Nanobody variants against a Holliday junction resolvase

The surface this nanobody covers is a patch of helices and loops, with a few strand residues, on the Holliday junction resolvase from Mycobacteriales. It presents a mix of charged and hydrophobic side chains. All structures and binding outcomes here are computed predictions, not laboratory measurements.

Target sequence: MRSVFVPGVPAPQGSKSFKGRRGGKAILIESSKAVGPWRERVALAAHSNAPGLSDGPVGIDLTFILPRPKSTPKRKPTPPATKRPDIDKLARAILDALTGVWFTDDSTVIDLRATKRIAEPDETTGVLITIKERTND

Starting nanobody: EVQLVESGGGLVQPGGSLRLSCAASGFIFIISVMSWVRQAPGKGLEWIGRIKLYGSTDYNPSLQSLVTISRDNSKNTLYLQMNSLRAEDTATYYCARNGYRRTGELDYWGQGTTVTVSS

Predicted starting complex, target first:
């Protein structure tokens, strides 16, 4: 079992995003620009803190800690994370980042558990990643 | 910015050996899959092989006996060892970084180094 916390603003793996209009034209920006640096930070953290490929089936547990909205002051209760990014796209980015770092192919991930929540005041945003190697089940 | 700079090309006699180097900067080398590709004059691109994070390699089957890819993570450097060179190995050799998408496309390329195999 290996765990790593990766500080940062979790970014979703996704398709191209509509970013709005400029001068009446639709602007389409590849969302991979934002996910690229995030995936690199995740891969580096996993490689640096717990290097090695698992050969067998694995379980993955993810806890995403997302930034507080500007509309949520420190004194107000922390709301549930009910807005984008979608949790499945957040998880996709992590699994892609770990491919070649902790496992050769994400098809060997047989258990995936993910939660997302808004950070408490003064809590560092990021993701807590746990891998559990499954031997001979 | 991502930079890949190949070196070590030149003129070599048939049957000779050559080691190419690729100095990498502007990205985190140790978490990157790296490839070598070549292009003979007047021909298309030919993928040579790749080296993954922990040193394992995949090769083009037609070139597997002629080449060895290695990496030195402390120097951010990729290597291509070529042996028993023949005239058909005359080409420009490129260092490239594999993309982080599952498809493994090559997203950054060096300028190339030219190898000429001639008597």
């Amino acid at each position: 079992m290996r765990s790593v916390f990766v500080p940062g603003v979790p970014a979703p793996q996704g398709s191209k995003s509509f970013k709005g209009r400029r001068g009446g034209k639709a602007i389409l920006i590849e969302s991979s620009k934002a996910v690229g640096p995030w995936r690199e930070r995740v891969a580096l953290a996993a490689h640096s803190n717990a290097p090695g490929l698992s050969d067998g089936p694995v379980g993955i547990d993810l806890t995403f800690i997302l930034p507080r909205p500007k509309s949520t002051p420190k004194r107000k209760p922390t709301p549930p994370a009910t807005k984008r990014p979608d949790i499945d796209k957040l998880a996709r980015a992590i699994l892609d980042a770990l491919t070649g770092v902790w496992f050769t192919d994400d098809s060997t991930v047989i258990d995936l558990r993910a939660t997302k929540r808004i950070a408490e005041p003064d809590e560092t945003t990021g993701v807590l990643i746990t891998i559990k190697e499954r031997t001979n089940d | 910015e991502v930079q890949l700079v190949e070196s070590g090309g030149g003129l070599v006699q048939p049957g000779g050996s050559l080691r190419l180097s690729c100095a990498a900067s502007g990205f985190i080398f140790i978490i990157s899959v790296m490839s070598w590709v070549r292009q003979a004059p007047g021909k298309g691109l030919e993928w040579i092989g790749r080296i993954k994070l922990y040193g394992s390699t995949d090769y083009n089957p037609s070139l597997q006996s002629l080449v060895t890819i290695s990496r030195d993570n402390s120097k951010n450097t990729l290597y291509l060892q070529m042996n028993s060179l023949r005239a058909e190995d005359t080409a420009t050799y490129y260092c490239a970084r594999n993309g982080y998408r599952r498809t493994g496309e090559l997203d950054y390329w060096g300028q190339g180094t030219t190898v000429t195999v001639s008597s």

Residues are numbered sequentially along each chain, not by an antibody scheme. Every swap is in the nanobody, whose binding loops are CDR1, CDR2 and CDR3. Each mutant is compared with the working design, meaning the best one so far.

1. I28A/I31V, in CDR1, is superior to the start by the score and becomes the working design. The start has no reliable placement on the target. Now A28 rests against target E40 and makes a backbone hydrogen bond to it, while V31 sits against target A43, L44 and H47. Smaller side chains may let the loop approach this helix, though neither swap is tested alone.

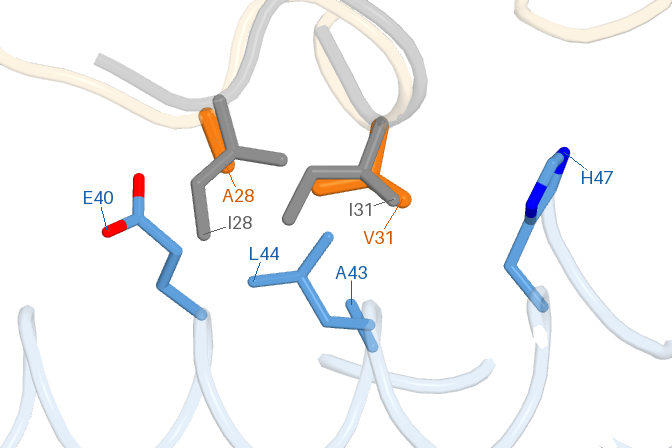
I28A/I31V beside target E40, A43, L44 and H47, with old side chains gray, new ones orange and target residues blue. Throughout, dashed lines are the polar contacts of just the one model drawn; the description keeps to bonds found in a majority of the models.

2. V31E/E105D, spanning CDR1 and CDR3, is far inferior by the score. No dependable pose remains. Glutamate brings a charge to the largely nonpolar spot that valine occupied, and the shorter aspartate may not reach target K16, the salt bridge partner of binder E105. Either could be responsible.

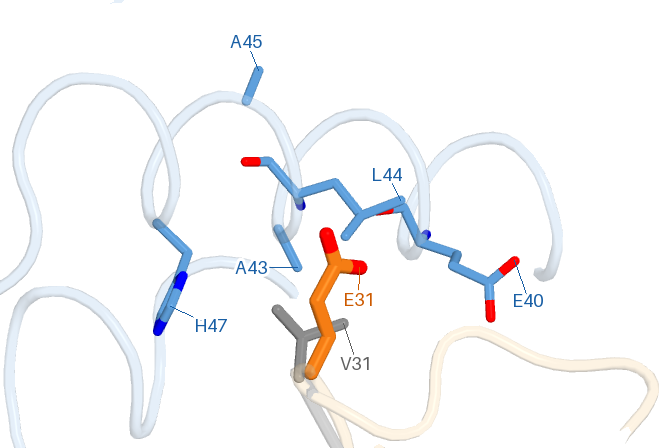
V31E overlaid on the earlier pose, near target A43, L44 and H47.

3. With L53V in CDR2, the mutant is superior by the score, and the swap is kept. Leucine lay against target V101, whereas valine meets target G100 and the nanobody shifts. The shorter side chain may allow better seating, but trading one neighbor for another does not by itself explain the gain.

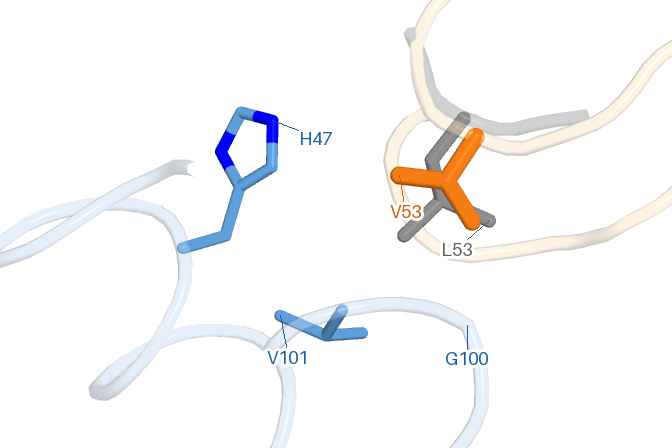
L53V with target H47, G100 and V101.

4. The CDR1 pair F27G/V31L proves far inferior by the score. Binder F27 only grazed target E40, while V31 fitted against the helix; the mutant cannot be placed with confidence. Leucine may be too bulky there, or glycine may loosen the loop.

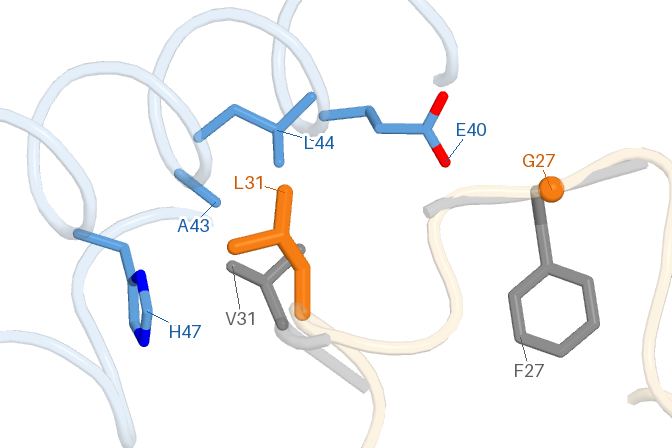
F27G/V31L on the earlier pose, with target E40, A43, L44 and H47.

5. Y100Q, in CDR3, is inferior by the score. Tyrosine lay against target R39 and D96 and hydrogen-bonded to target Q13, but glutamine merely brushes the first two. Binder R102 gains contact with target D106, and binder R101 moves away from the like charge of target R92, yet these changes apparently cannot make up for the ring.

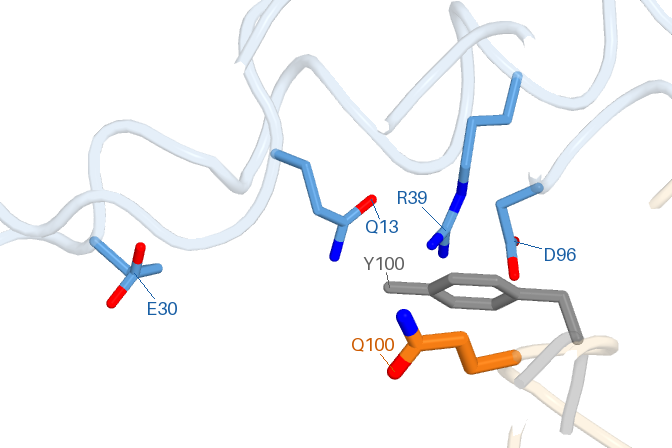
Y100Q among target Q13, E30, R39 and D96.

6. I30H in CDR1 gives a far inferior mutant by the score. Isoleucine leaned on target H47, and with histidine the pose becomes uncertain. A polar ring seems a poor substitute for that aliphatic contact.

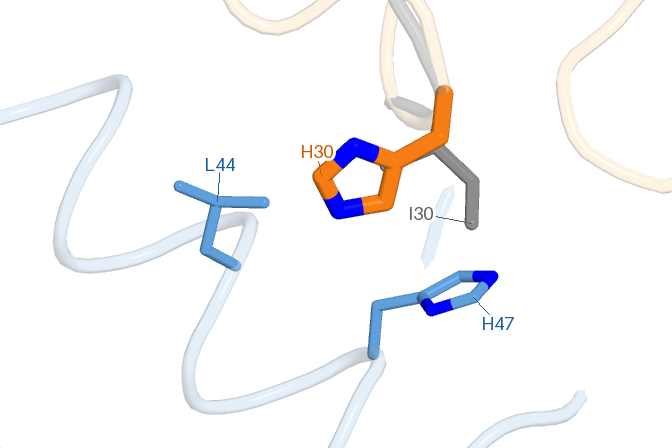
I30H superimposed on the earlier pose, beside target L44 and H47.

7. I30W, at the same position, is also far inferior by the score. The isoleucine contact with target H47 again gives way to an unsettled pose. Tryptophan offers ample hydrophobic surface, so size and shape probably matter here too.

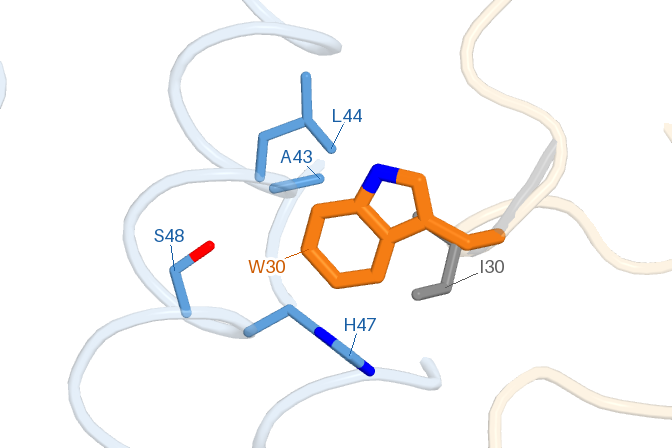
I30W on the earlier pose, with target A43, L44, H47 and S48.

8. I30V/Y54F alters CDR1 and CDR2, and by the score it is far inferior. Valine only skims target L44 and H47, where isoleucine had firm contact with H47. Phenylalanine keeps the tyrosine's packing against target H47, P51, G52, L53 and V101, but lacks the hydroxyl and loses the hydrogen bonds to the backbone of G52 and V101. Both losses may contribute.

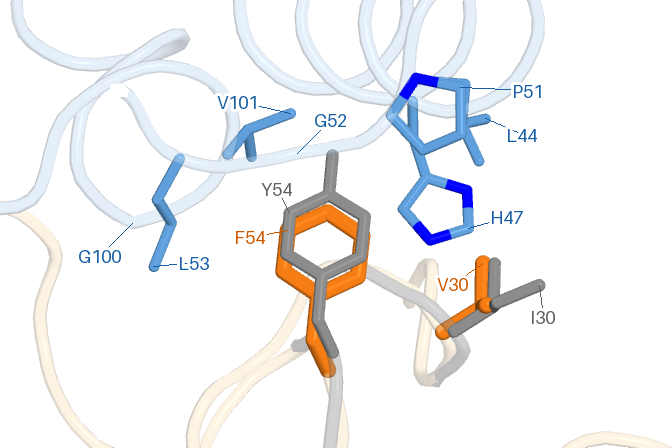
I30V/Y54F with target L44, H47, P51, G52, L53 and V101.

9. Y54L/Y100F comes out far inferior by the score. Both binder tyrosines supplied packing and hydrogen bonds, Y54 to the target's loop backbone and Y100 to target Q13. The mutant has no trustworthy pose, so the effects of the two swaps cannot be separated here.

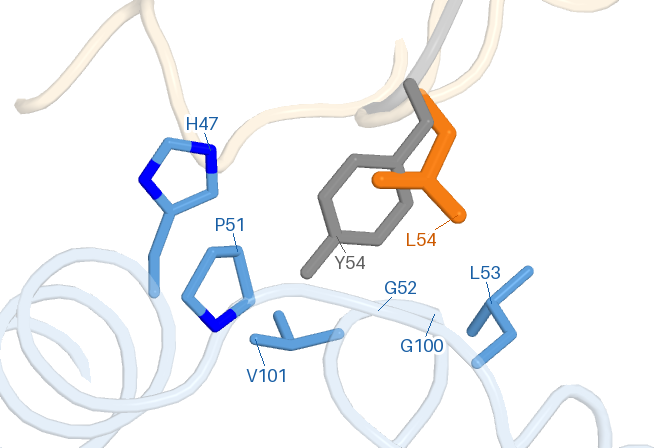
Y54L overlaid on the earlier pose, near target H47, G52 and V101.

10. Combining Y54T/R101Y leaves the mutant far inferior by the score. Its placement is unresolved. Threonine is probably too short to span the tyrosine's site, while the second swap removes the arginine that formed a salt bridge with target D96.

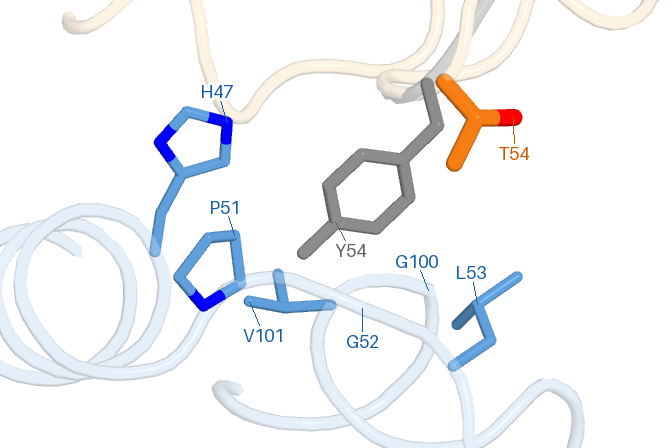
Y54T on the earlier pose, among target H47, P51, G52, L53 and V101.

11. For A28R/Y100V, the result is far inferior by the score. No convincing pose emerges. Arginine may crowd the place where alanine met target E40 and L44, and valine may cover too little of target R39 and D96 to replace a ring.

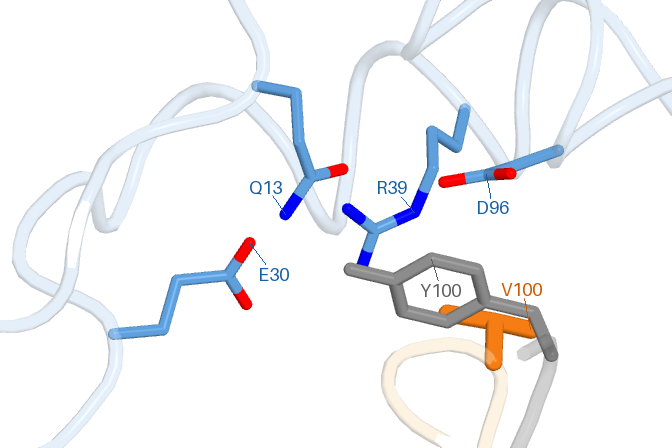
Y100V set on the earlier pose, with target Q13, E30, R39 and D96.

12. R101K in CDR3 is about level by the score and is not kept. Lysine loses the arginine's packing and salt bridge with target D96 while staying near the positive target R92. That salt bridge therefore seems to be worth little, perhaps because a like charge sits so close.

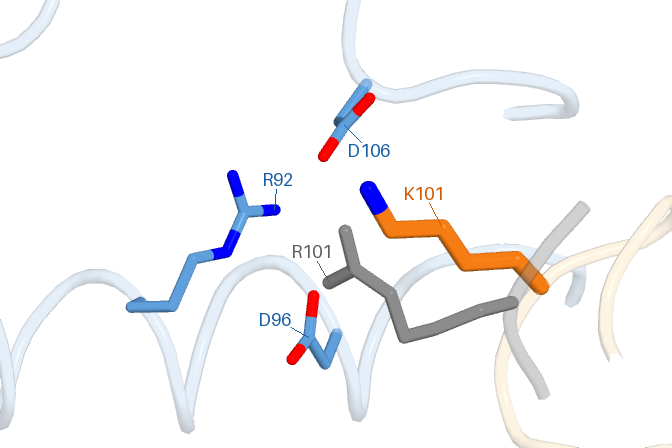
R101K beside target R92, D96 and D106.

13. V53I/R101G roughly ties by the score, so the working design stands. Isoleucine reaches target V101 as well as G100, the pose moves, and binder Y54 loses touch with target P51. Glycine gives up the salt bridge to target D96 but also removes the charge near target R92. Gains and losses may cancel.

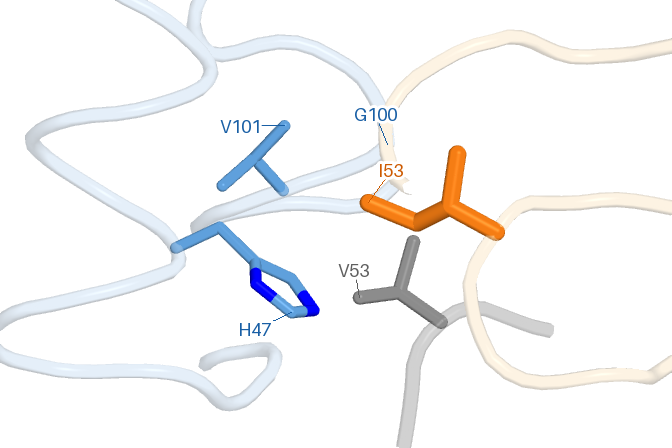
V53I with target H47, G100 and V101.

14. S32Y/R101G is superior by the score, and both swaps are carried forward. In CDR1, serine had no consistent partner, whereas tyrosine lies against target E40 and hydrogen-bonds to it. Glycine just brushes target D96 and T99. As the pose adjusts, binder Y100 gains contact with target E40 and A43, and binder A28 leaves target L44. The new tyrosine is a plausible contributor, but it is not tested alone.

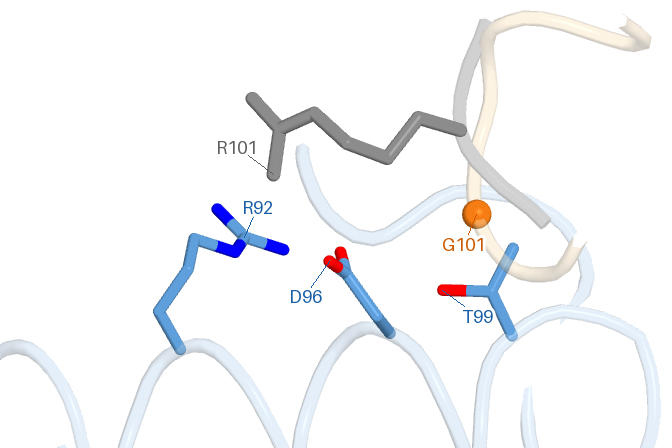
R101G near target R92, D96 and T99.

15. Y54L on its own is far inferior by the score. Replacing the tyrosine that lay across target H47 and the nearby loops, bonded to the backbone of G52 and V101, is enough to leave the pose in doubt. Leucine's hydrophobicity apparently cannot stand in for a ring tipped with a hydroxyl.

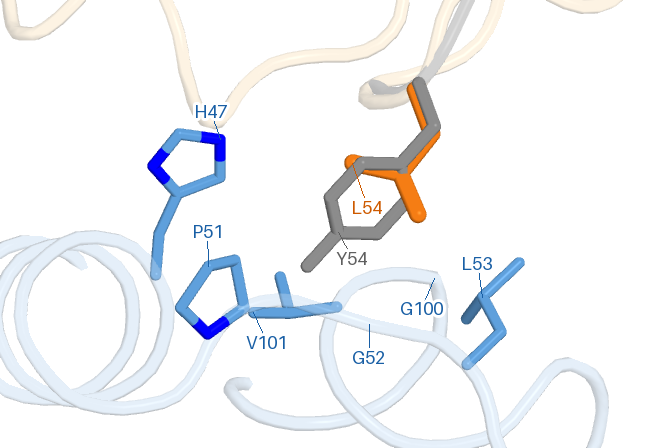
Y54L superimposed on the earlier pose, with target H47, P51, G52, L53 and V101.

16. Y100F on its own is superior by the score and joins the working design. By now the tyrosine has no hydrogen bond to target Q13, and phenylalanine retains its contacts with target R39, E40, A43, D96 and A97. The nanobody shifts, and binder G101 gains a backbone-to-backbone hydrogen bond with target D96, which may explain the improvement. In hindsight, Y54L is the likelier cause of mutant 9's result.

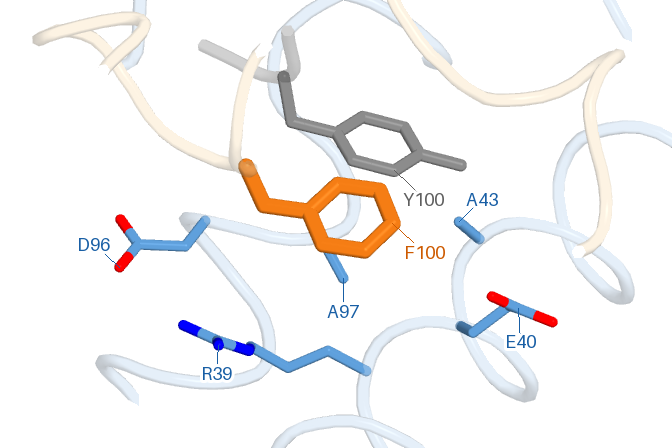
Y100F among target R39, E40, A43, D96 and A97.

17. F27A in CDR1 turns out inferior by the score. Phenylalanine only grazed target E40, and alanine only grazes target L44. Binder A28 and V53 gain contact with target L44 and G100 respectively, but A28 loses its backbone hydrogen bond to E40. The ring may matter mainly for shaping the loop.

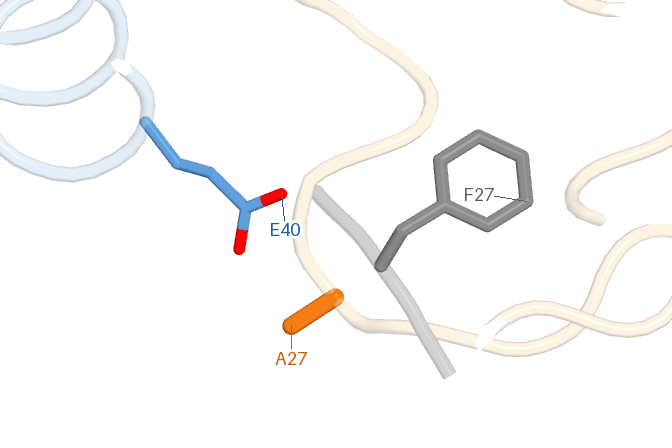
F27A beside target E40.

18. By the score, the pair F27I/Y54H is far inferior. Isoleucine touches target E40 as lightly as phenylalanine did. Histidine keeps only the tyrosine's contact with target L53 and its bond to the backbone of target V101. The visible losses are at position 54, though an effect of F27I on loop shape cannot be excluded.

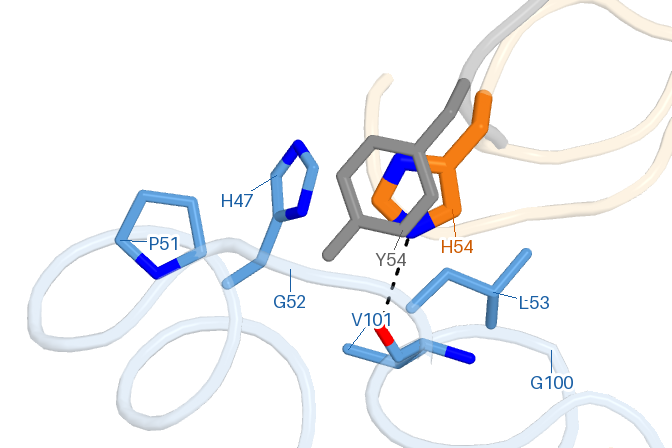
Y54H with target H47, P51, G52, L53 and V101.

The best design overall is mutant 16, which carries I28A/I31V/S32Y/L53V/Y100F/R101G. It is far superior to the start by the score, and its interface is predicted with confidence.

Final nanobody: EVQLVESGGGLVQPGGSLRLSCAASGFAFIVYVMSWVRQAPGKGLEWIGRIKVYGSTDYNPSLQSLVTISRDNSKNTLYLQMNSLRAEDTATYYCARNGFGRTGELDYWGQGTTVTVSS

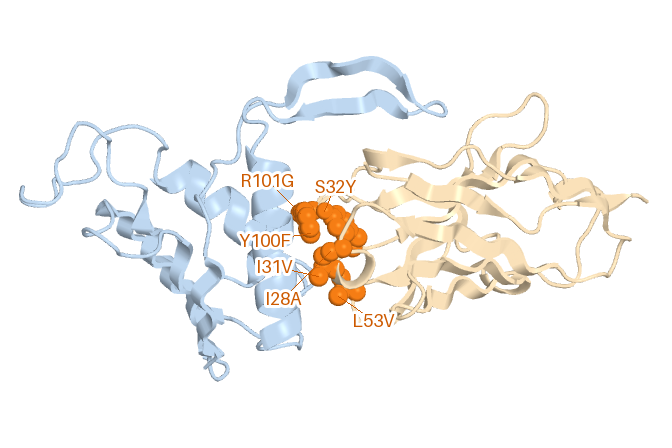
The whole final complex, with the target pale blue, the nanobody pale orange and side chains that differ from the start as orange spheres.

Against this target, the predictions favor a CDR1 that fits closely along the helix from R39 to H47. That means compact nonpolar side chains on the binder: alanine at 28 against target E40, isoleucine at 30 against H47, and valine at 31 against A43, L44 and H47. Binder Y32 adds a hydrogen bond to target E40, and F27 is worth keeping despite its faint contact.

Two binder rings appear central. Position 54 favors tyrosine, which both covers the target's loops and bonds to their backbone, with valine preferred over leucine next door at 53. Position 100 favors phenylalanine, lying between the helices that bear target R39 and D96. Position 101 seems not to need a charge, and glycine there bonds through its backbone. The modelled interface also includes salt bridges from binder R102 to target D105 and D106 and from binder E105 to target K16, plus framework W109 against target K25, though none of these is tested in isolation.

The predictions disfavor histidine or tryptophan at 30, alanine at 27, glutamine at 100 and every mutant that replaces Y54. Larger or charged side chains at 28 and 31 also look risky, although that evidence comes only from paired swaps.